Side-chain changes in a nanobody against an EthD domain-containing protein

The starting design is a nanobody modelled against a mostly helical patch of an EthD domain-containing protein from Roseobacteraceae.

Target: MLVRMAIFRGELPPENTADFTAHLETRMLPLIRDFPQITSVDALLPRGSDPSLADVQLILDMRYLDEDAMNAALASPQRAQNGEETKTLLALMQNPTVEHIVLRR

Starting nanobody: QVQLVESGGGLVQSGDSLRLSCTASGRGFSLFILGWYRQAPGKRRELVADIFPDGRTKYADSVKGRFTISRDNTKDTVYLQMNSLKPEDTAVYYCNAFLSSTDDMYWGKGTQVTVSS

Predicted complex (target, then binder):
């Protein structure tokens, strides 16, 4: 079992929070659920952190059976479509970065 | 290590045209989604236009038929041709570049466009 986390860092202006949440829930998560061979995706919103992580706004927890499943998803047209939706989400933030880590269980 | 530099803003009258340019340095932009956003005082930053690597374009409803986005990959430059300008087009215009394979996003510093009546 592999976990690929996408960690969204930056500032989220309060006036953009509703649009950010709506775009994530109605546009991005449905597309990610349609990735070939993905097991699950969860959107994790911080409720607190150490100060050095205070700019984390979202973690996408994406799960795959193995590396072949993960690579198939990353190469898919659905993943490419999600890139456009990711652009829209990031444009609601200030100084955004997205960092990835792959974990095994 | 990507820098975006806008040019072409200024003060014009209602009905005039302007052409904005944004040139990238640091790497080639042929795979990027390139775009223009704008922010008027007291308003949120809004999308004006996007141009995709495959040549597709998207426009905000308020600018359709008046504005045209284009790109020249040989010069790593994106353009916004703004025709029939209105006072409500007054804003700072920002160049944007996004690479979906890495989720890297870059912004220019902005160029002021002021349209007087």
């Amino acid at each position: 079992m592999l976990v690929r986390m996408a960690i969204f860092r930056g500032e989220l202006p309060p006036e953009n929070t509703a649009d950010f949440t709506a775009h994530l829930e109605t546009r991005m998560l449905p597309l990610i659920r349609d990735f070939p061979q993905i097991t699950s995706v969860d959107a994790l919103l911080p409720r607190g952190s150490d100060p050095s992580l205070a700019d984390v706004q979202l973690i996408l927890d994406m799960r795959y059976l193995d590396e072949d499943a993960m690579n198939a998803a990353l190469a898919s047209p659905q993943r490419a479509q999600n890139g456009e939706e990711t652009k829209t989400l990031l444009a609601l933030m200030q100084n955004p970065t997205v960092e990835h880590i792959v974990l095994r269980r | 290590q990507v820098q975006l530099v806008e040019s072409g803003g200024g003060l014009v009258q209602s009905g005039d045209s302007l052409r904005l340019s944004c040139t990238a340095s640091g790497r080639g932009f042929s795979l990027f989604i390139l775009g223009w956003y704008r922010q008027a005082p007291g308003k949120r930053r809004e999308l004006v236009a996007d141009i995709f690597p495959d040549g597709r374009t998207k426009y905000a409803d308020s600018v359709k038929g008046r504005f045209t986005i284009s790109r020249d990959n040989t010069k790593d430059t994106v353009y916004l041709q703004m025709n029939s300008l209105k006072p409500e087009d007054t804003a700072v215009y920002y160049c944007n570049a996004f690479l979906s394979s890495t989720d890297d996003m870059y912004w220019g510093k902005g160029t002021q466009v002021t349209v007087s009546s």

Numbering runs sequentially along each chain, without an antibody scheme. Structures and outcomes alike are computed, not measured.

The binder's Ile33 (CDR1), Tyr37 (framework) and Asp50 (CDR2) gather around target Lys87, while its CDR2 residues Phe52, Arg56 and Lys58 face target Glu84. CDR3 covers the target from Gly83 to Ala91 and reaches Val98. Each variant alters the parent, meaning the best binder so far.

1. Q: Are tryptophan in place of Asp103 and arginine in place of Met105 predicted to help or hurt? A: They hurt badly, leaving no reliable pose. In the parent, these CDR3 residues touch target Val98 and target Lys87, Leu90 and Ala91, respectively. Arginine may suit that greasy, lysine-edged patch poorly.

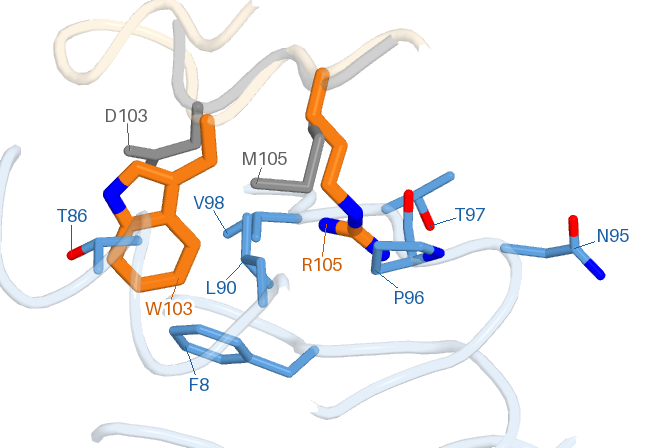
Trp103 and Arg105 overlaid on the parent's pose near target Leu90 and Val98, with old side chains gray, new ones orange and target residues blue. Here and below, any dashes link polar atoms that lie close in one sampled model; the description keeps to bonds found in a majority of the models.

2. Q: With arginine in place of Phe98 and threonine in place of Asp103, is predicted binding stronger or weaker? A: Much weaker, with no settled pose. CDR3's Phe98 lies against target Gly83, Thr86, Lys87 and Leu90, and trading its ring for a positive charge plausibly disrupts that fit.

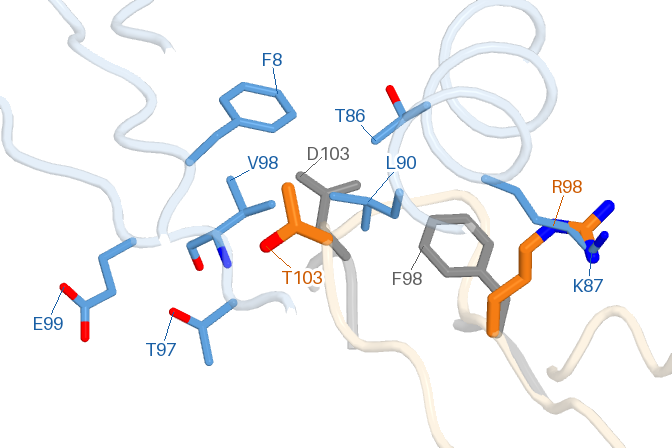
Arg98 and Thr103 overlaid on the parent's pose near target Lys87 and Val98.

3. Q: In your opinion, do tryptophan in place of Phe52 and alanine in place of Ser100 push predicted affinity up or down? A: Down. Tryptophan keeps the contact with target Glu84, but CDR3's Ala100 only grazes target Gly83, where serine rested. Binder Arg45 also loses its hydrogen bond to target Ala91's backbone.

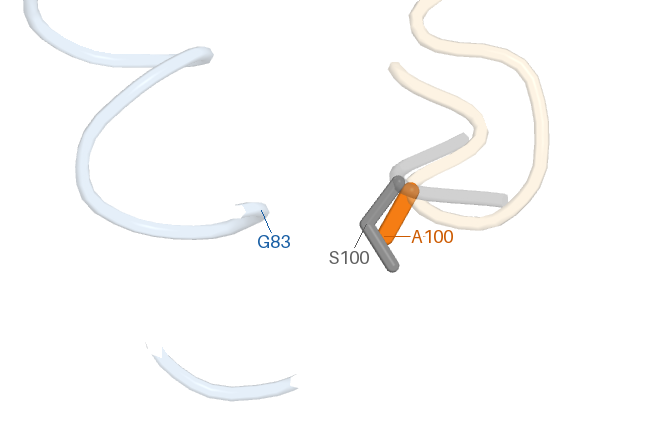
Ala100 beside target Gly83.

4. Q: With tyrosine in place of Ile33 and asparagine in place of Lys58, does the modelled binder hold on as well? A: No, far less well. Tyrosine keeps touching target Lys87 and adds Glu84, but neutral asparagine gives up the salt bridge to target Glu84, perhaps the costlier change.

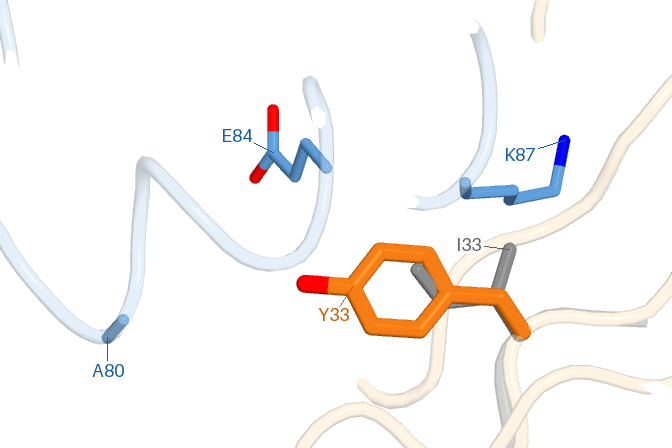
Tyr33 near target Glu84 and Lys87.

5. Q: Are serine in place of Ile33 and histidine in place of Ser100 expected to help or hurt? A: They hurt greatly, and the pose is uncertain. Serine offers target Lys87 less nonpolar surface, while histidine may crowd the helix at target Gly83.

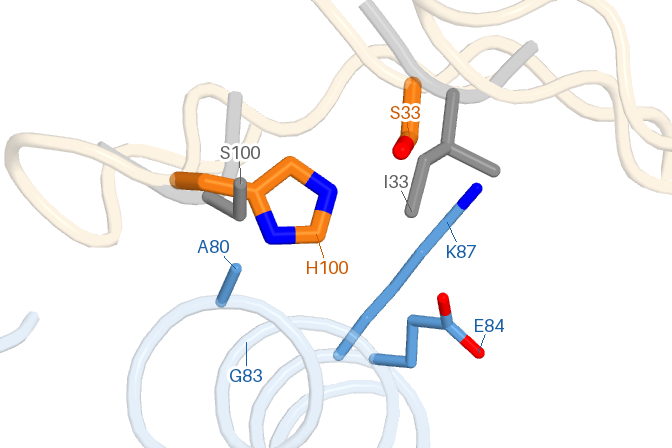
Ser33 and His100 near target Gly83 and Lys87.

6. Q: Does glutamate in place of both Ile33 and Asn96 make a stronger or weaker predicted binder? A: Far weaker, without a dependable pose. Ile33 rests on target Lys87, which CDR3's Asn96 only brushes. Acids look complementary, but binder Asp50 already pairs with that lysine, so they may repel one another.

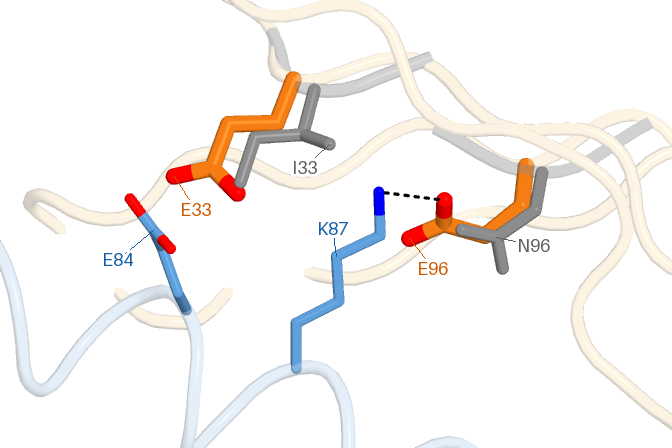
Glu33 and Glu96 near target Glu84 and Lys87.

7. Q: Would you say threonine in place of Arg56 and asparagine in place of Ser100 move predicted affinity up or down? A: Up. Position 56 loses its salt bridge to target Glu84, but Asn100 hydrogen-bonds to target Arg79 and the backbone of Ala80. Binder Asp103 also gains a salt bridge to Arg79. This anchoring probably outweighs the loss, and the variant becomes the parent.

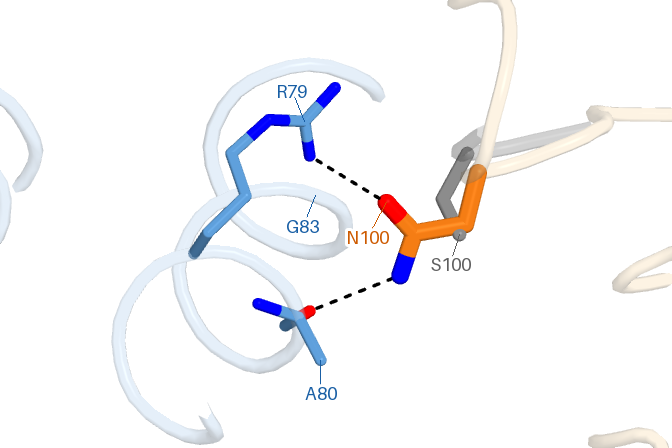
Asn100 beside target Arg79, Ala80 and Gly83.

8. Q: With isoleucine in place of Phe98 and aspartate in place of Asn100, is the predicted grip as good? A: No, it is much poorer, and the binder shifts. Isoleucine merely skims target Lys87, losing the ring's broad contact. Aspartate, whose side chain cannot donate hydrogen bonds, keeps only its backbone link to target Arg79.

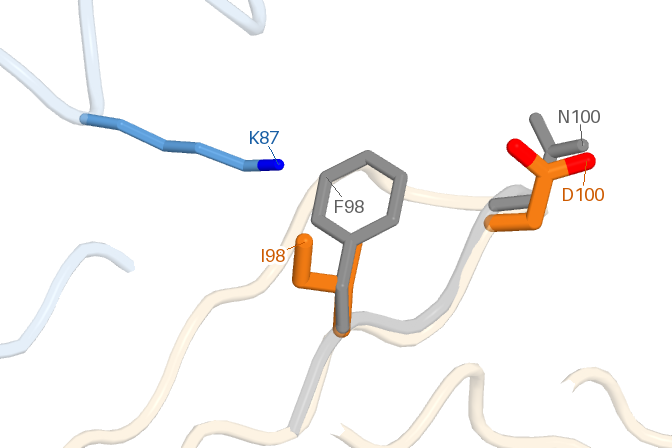
Ile98 and Asp100, with target Lys87 and the parent overlaid on the new pose.

9. Q: Do proline in place of Phe98 and valine in place of Thr102 help or hurt predicted binding? A: They hurt severely, and no trustworthy pose emerges. Thr102 hardly reaches target Val98, so suspicion falls on proline, which removes the ring and constrains CDR3's backbone.

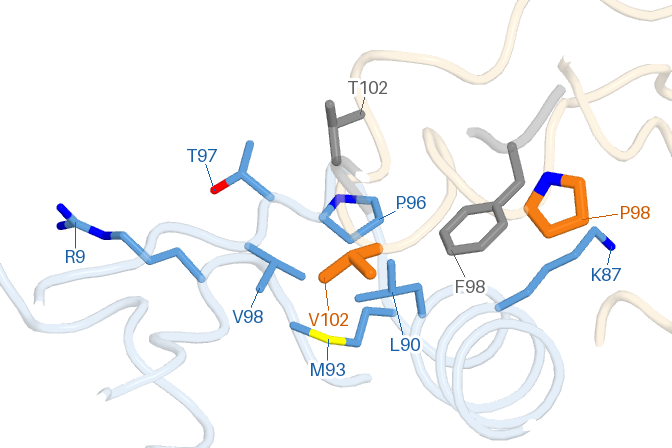
Pro98 and Val102 overlaid on the parent's pose near target Lys87 and Val98.

10. Q: Is modelled binding stronger or weaker with glutamate in place of Phe98 and valine in place of Met105? A: Far weaker, with the pose unresolved. Both original residues cover target Lys87 and Leu90, and an acid and a short branched side chain probably cannot replace that nonpolar cover.

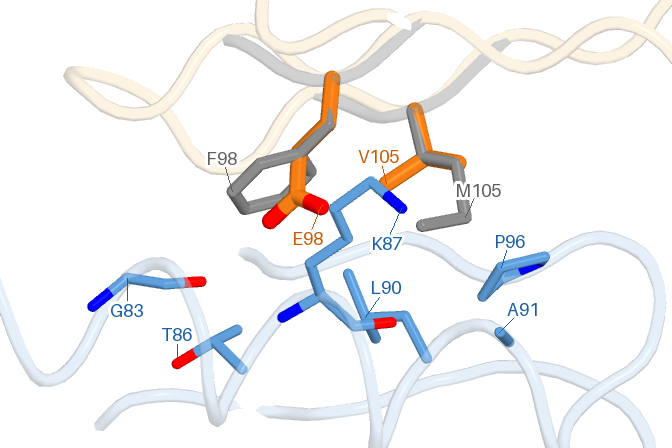
Glu98 and Val105 overlaid on the parent's pose near target Lys87 and Leu90.

11. Q: What is your view: do glutamate in place of Asp103 and phenylalanine in place of Met105 send predicted affinity up or down? A: Up. The longer acid keeps the salt bridge to target Arg79 and adds hydrogen bonds to target Thr86 and His100. Phenylalanine leaves target Lys87 but covers nonpolar Leu90, Ala91 and Pro96. Either may contribute, and both carry into the new parent.

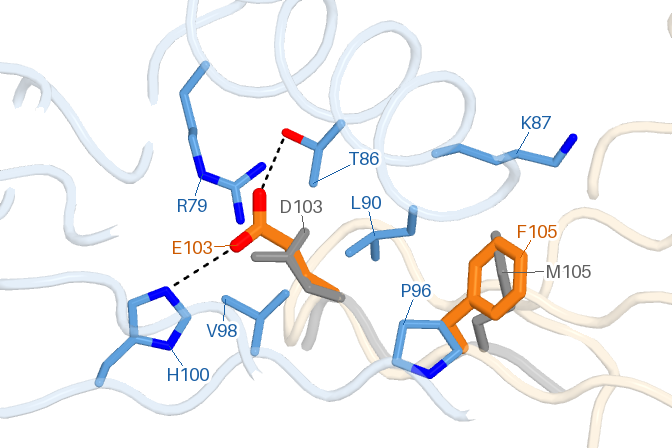
Glu103 and Phe105 among target Arg79, Thr86, Leu90, Pro96 and His100.

12. Q: With arginine in place of Lys58 and tryptophan in place of Asn100, is the binder expected to hold as well? A: No, far less well, and its placement is uncertain. Arginine keeps the charge facing target Glu84, but bulky tryptophan is unlikely to reproduce asparagine's bonds to target Arg79 and Ala80.

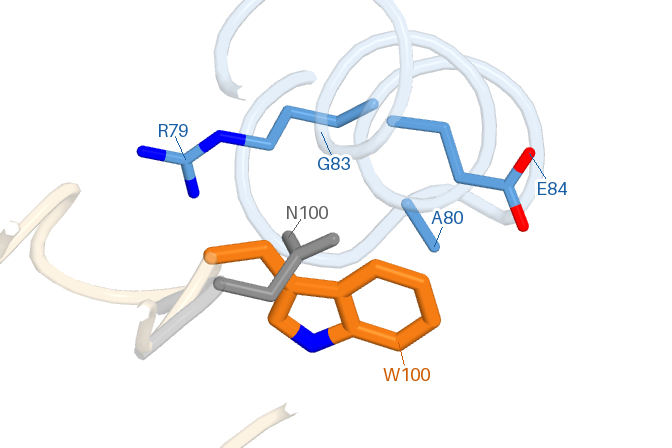
Trp100 near target Arg79, Ala80 and Gly83.

13. Q: Are leucine in place of Asn96 and alanine in place of Ser101 predicted to help or hurt? A: They hurt greatly. Leucine makes fuller contact with target Lys87, while position 101 in CDR3 loses its backbone hydrogen bond to target Arg79. These small changes do not fully explain the drop.

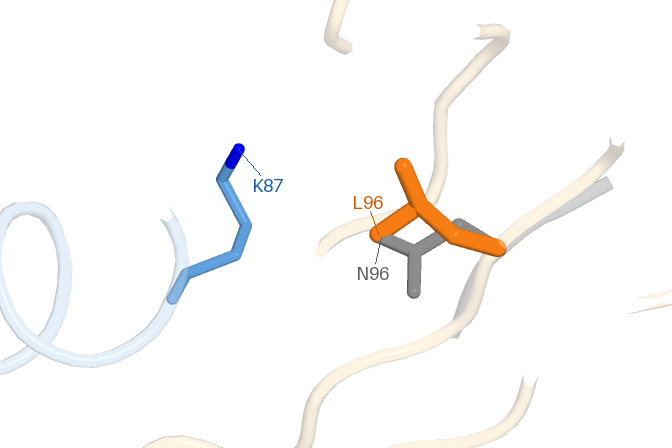
Leu96 beside target Lys87.

14. Q: Do glycine in place of Asp50 and valine in place of Phe105 give stronger or weaker predicted binding? A: Much weaker, with no convincing pose. Glycine cannot form the salt bridge to target Lys87, and valine is probably too short to span target Leu90, Ala91 and Pro96.

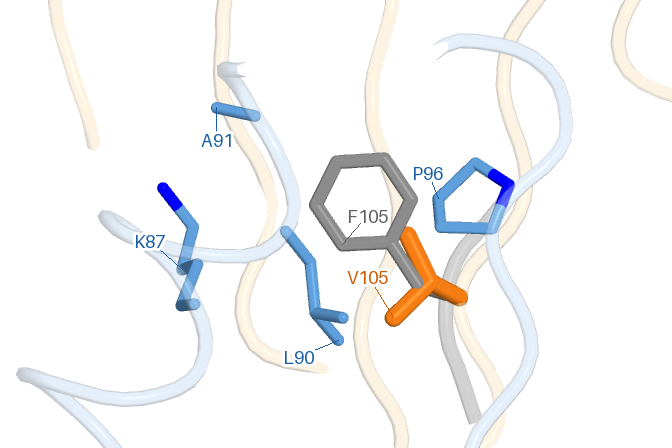
Val105 overlaid on the parent's pose near target Leu90, Ala91 and Pro96.

15. Q: Do you think isoleucine in place of Asn100 and tryptophan in place of Phe105 push computed affinity up or down? A: Sharply down, leaving the pose in doubt. Isoleucine's side chain cannot hydrogen-bond to target Arg79 or Ala80, and tryptophan may be oversized for the patch around target Leu90.

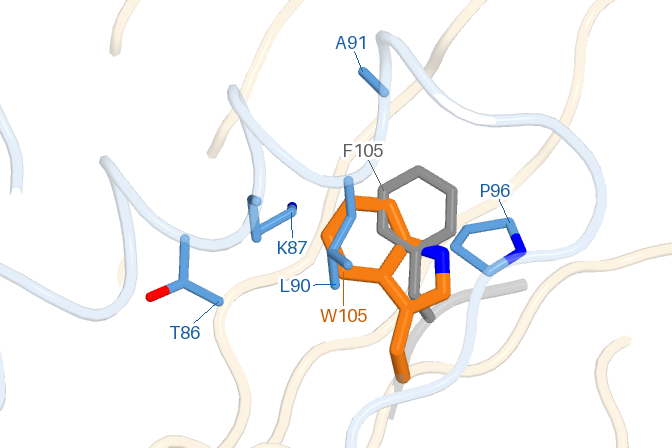
Trp105 near target Leu90, Ala91 and Pro96.

16. Q: With histidine in place of Phe52 and arginine in place of Lys58, does the predicted hold stay as firm? A: No, it loosens. Histidine hydrogen-bonds to target Glu84, where phenylalanine rested. Arginine, however, loses the salt bridge to Glu84 and sits near target Lys87, where like charges probably repel.

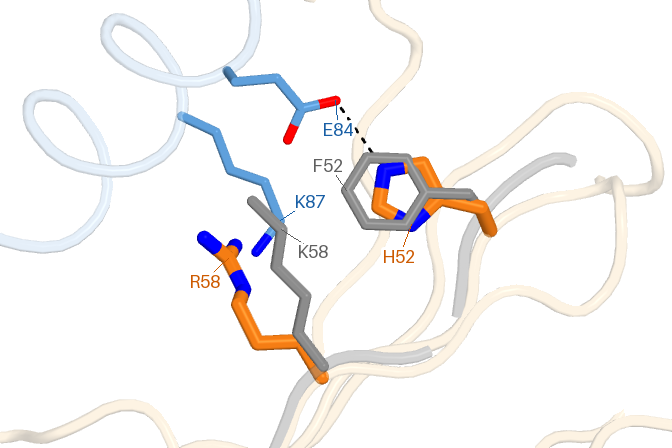
His52 and Arg58 near target Glu84 and Lys87.

17. Q: Do tyrosine in place of Phe52 and histidine in place of Phe98 help or hurt modelled binding? A: They hurt badly, and no pose is well supported. The parent's rings rest on target Glu84 and on target Gly83 and Lys87, respectively. Both replacements are more polar, so aromatic character alone may not suffice.

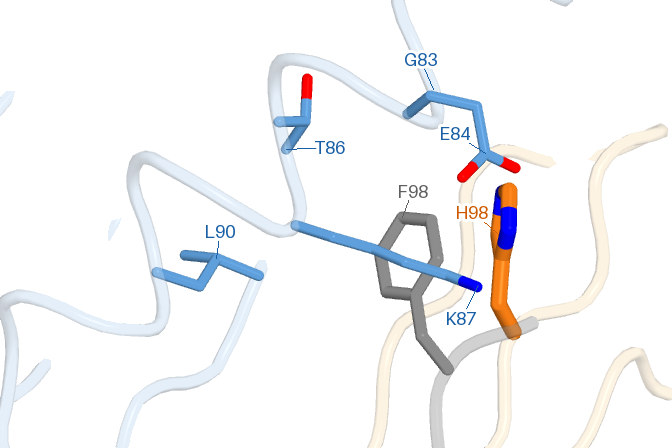
His98 near target Gly83, Lys87 and Leu90.

The best design is variant 11, carrying Thr56, Asn100, Glu103 and Phe105. It has a confidently modelled interface and is predicted to bind far better than the start.

Final nanobody: QVQLVESGGGLVQSGDSLRLSCTASGRGFSLFILGWYRQAPGKRRELVADIFPDGTTKYADSVKGRFTISRDNTKDTVYLQMNSLKPEDTAVYYCNAFLNSTEDFYWGKGTQVTVSS

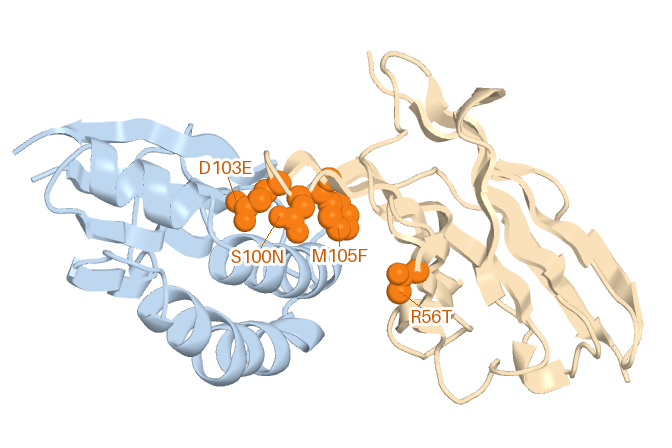
The final complex, with the target pale blue, the binder pale orange and side chains that differ from the start as orange spheres.

What does this target want? Because replacements came in pairs, individual preferences are inferences. The predictions favor surrounding target Lys87 with the binder's nonpolar Ile33 and Phe98, hydrogen-bonding Tyr37 and acidic Asp50, and meeting target Glu84 with Phe52 and Lys58. Binder Arg56 appears dispensable. Near target Arg79, they favor a compact amide at binder position 100 and an acid at 103 long enough to reach target Thr86 and His100. The target's Leu90, Ala91 and Pro96 suit phenylalanine at binder position 105. At the edges, framework Arg44 pairs with target Asp19 and Trp107 rests on target Ala91.

The predictions argue against replacing binder Phe98, putting bulky or nonpolar side chains at 100, shortening 105, or adding charges beside target Lys87.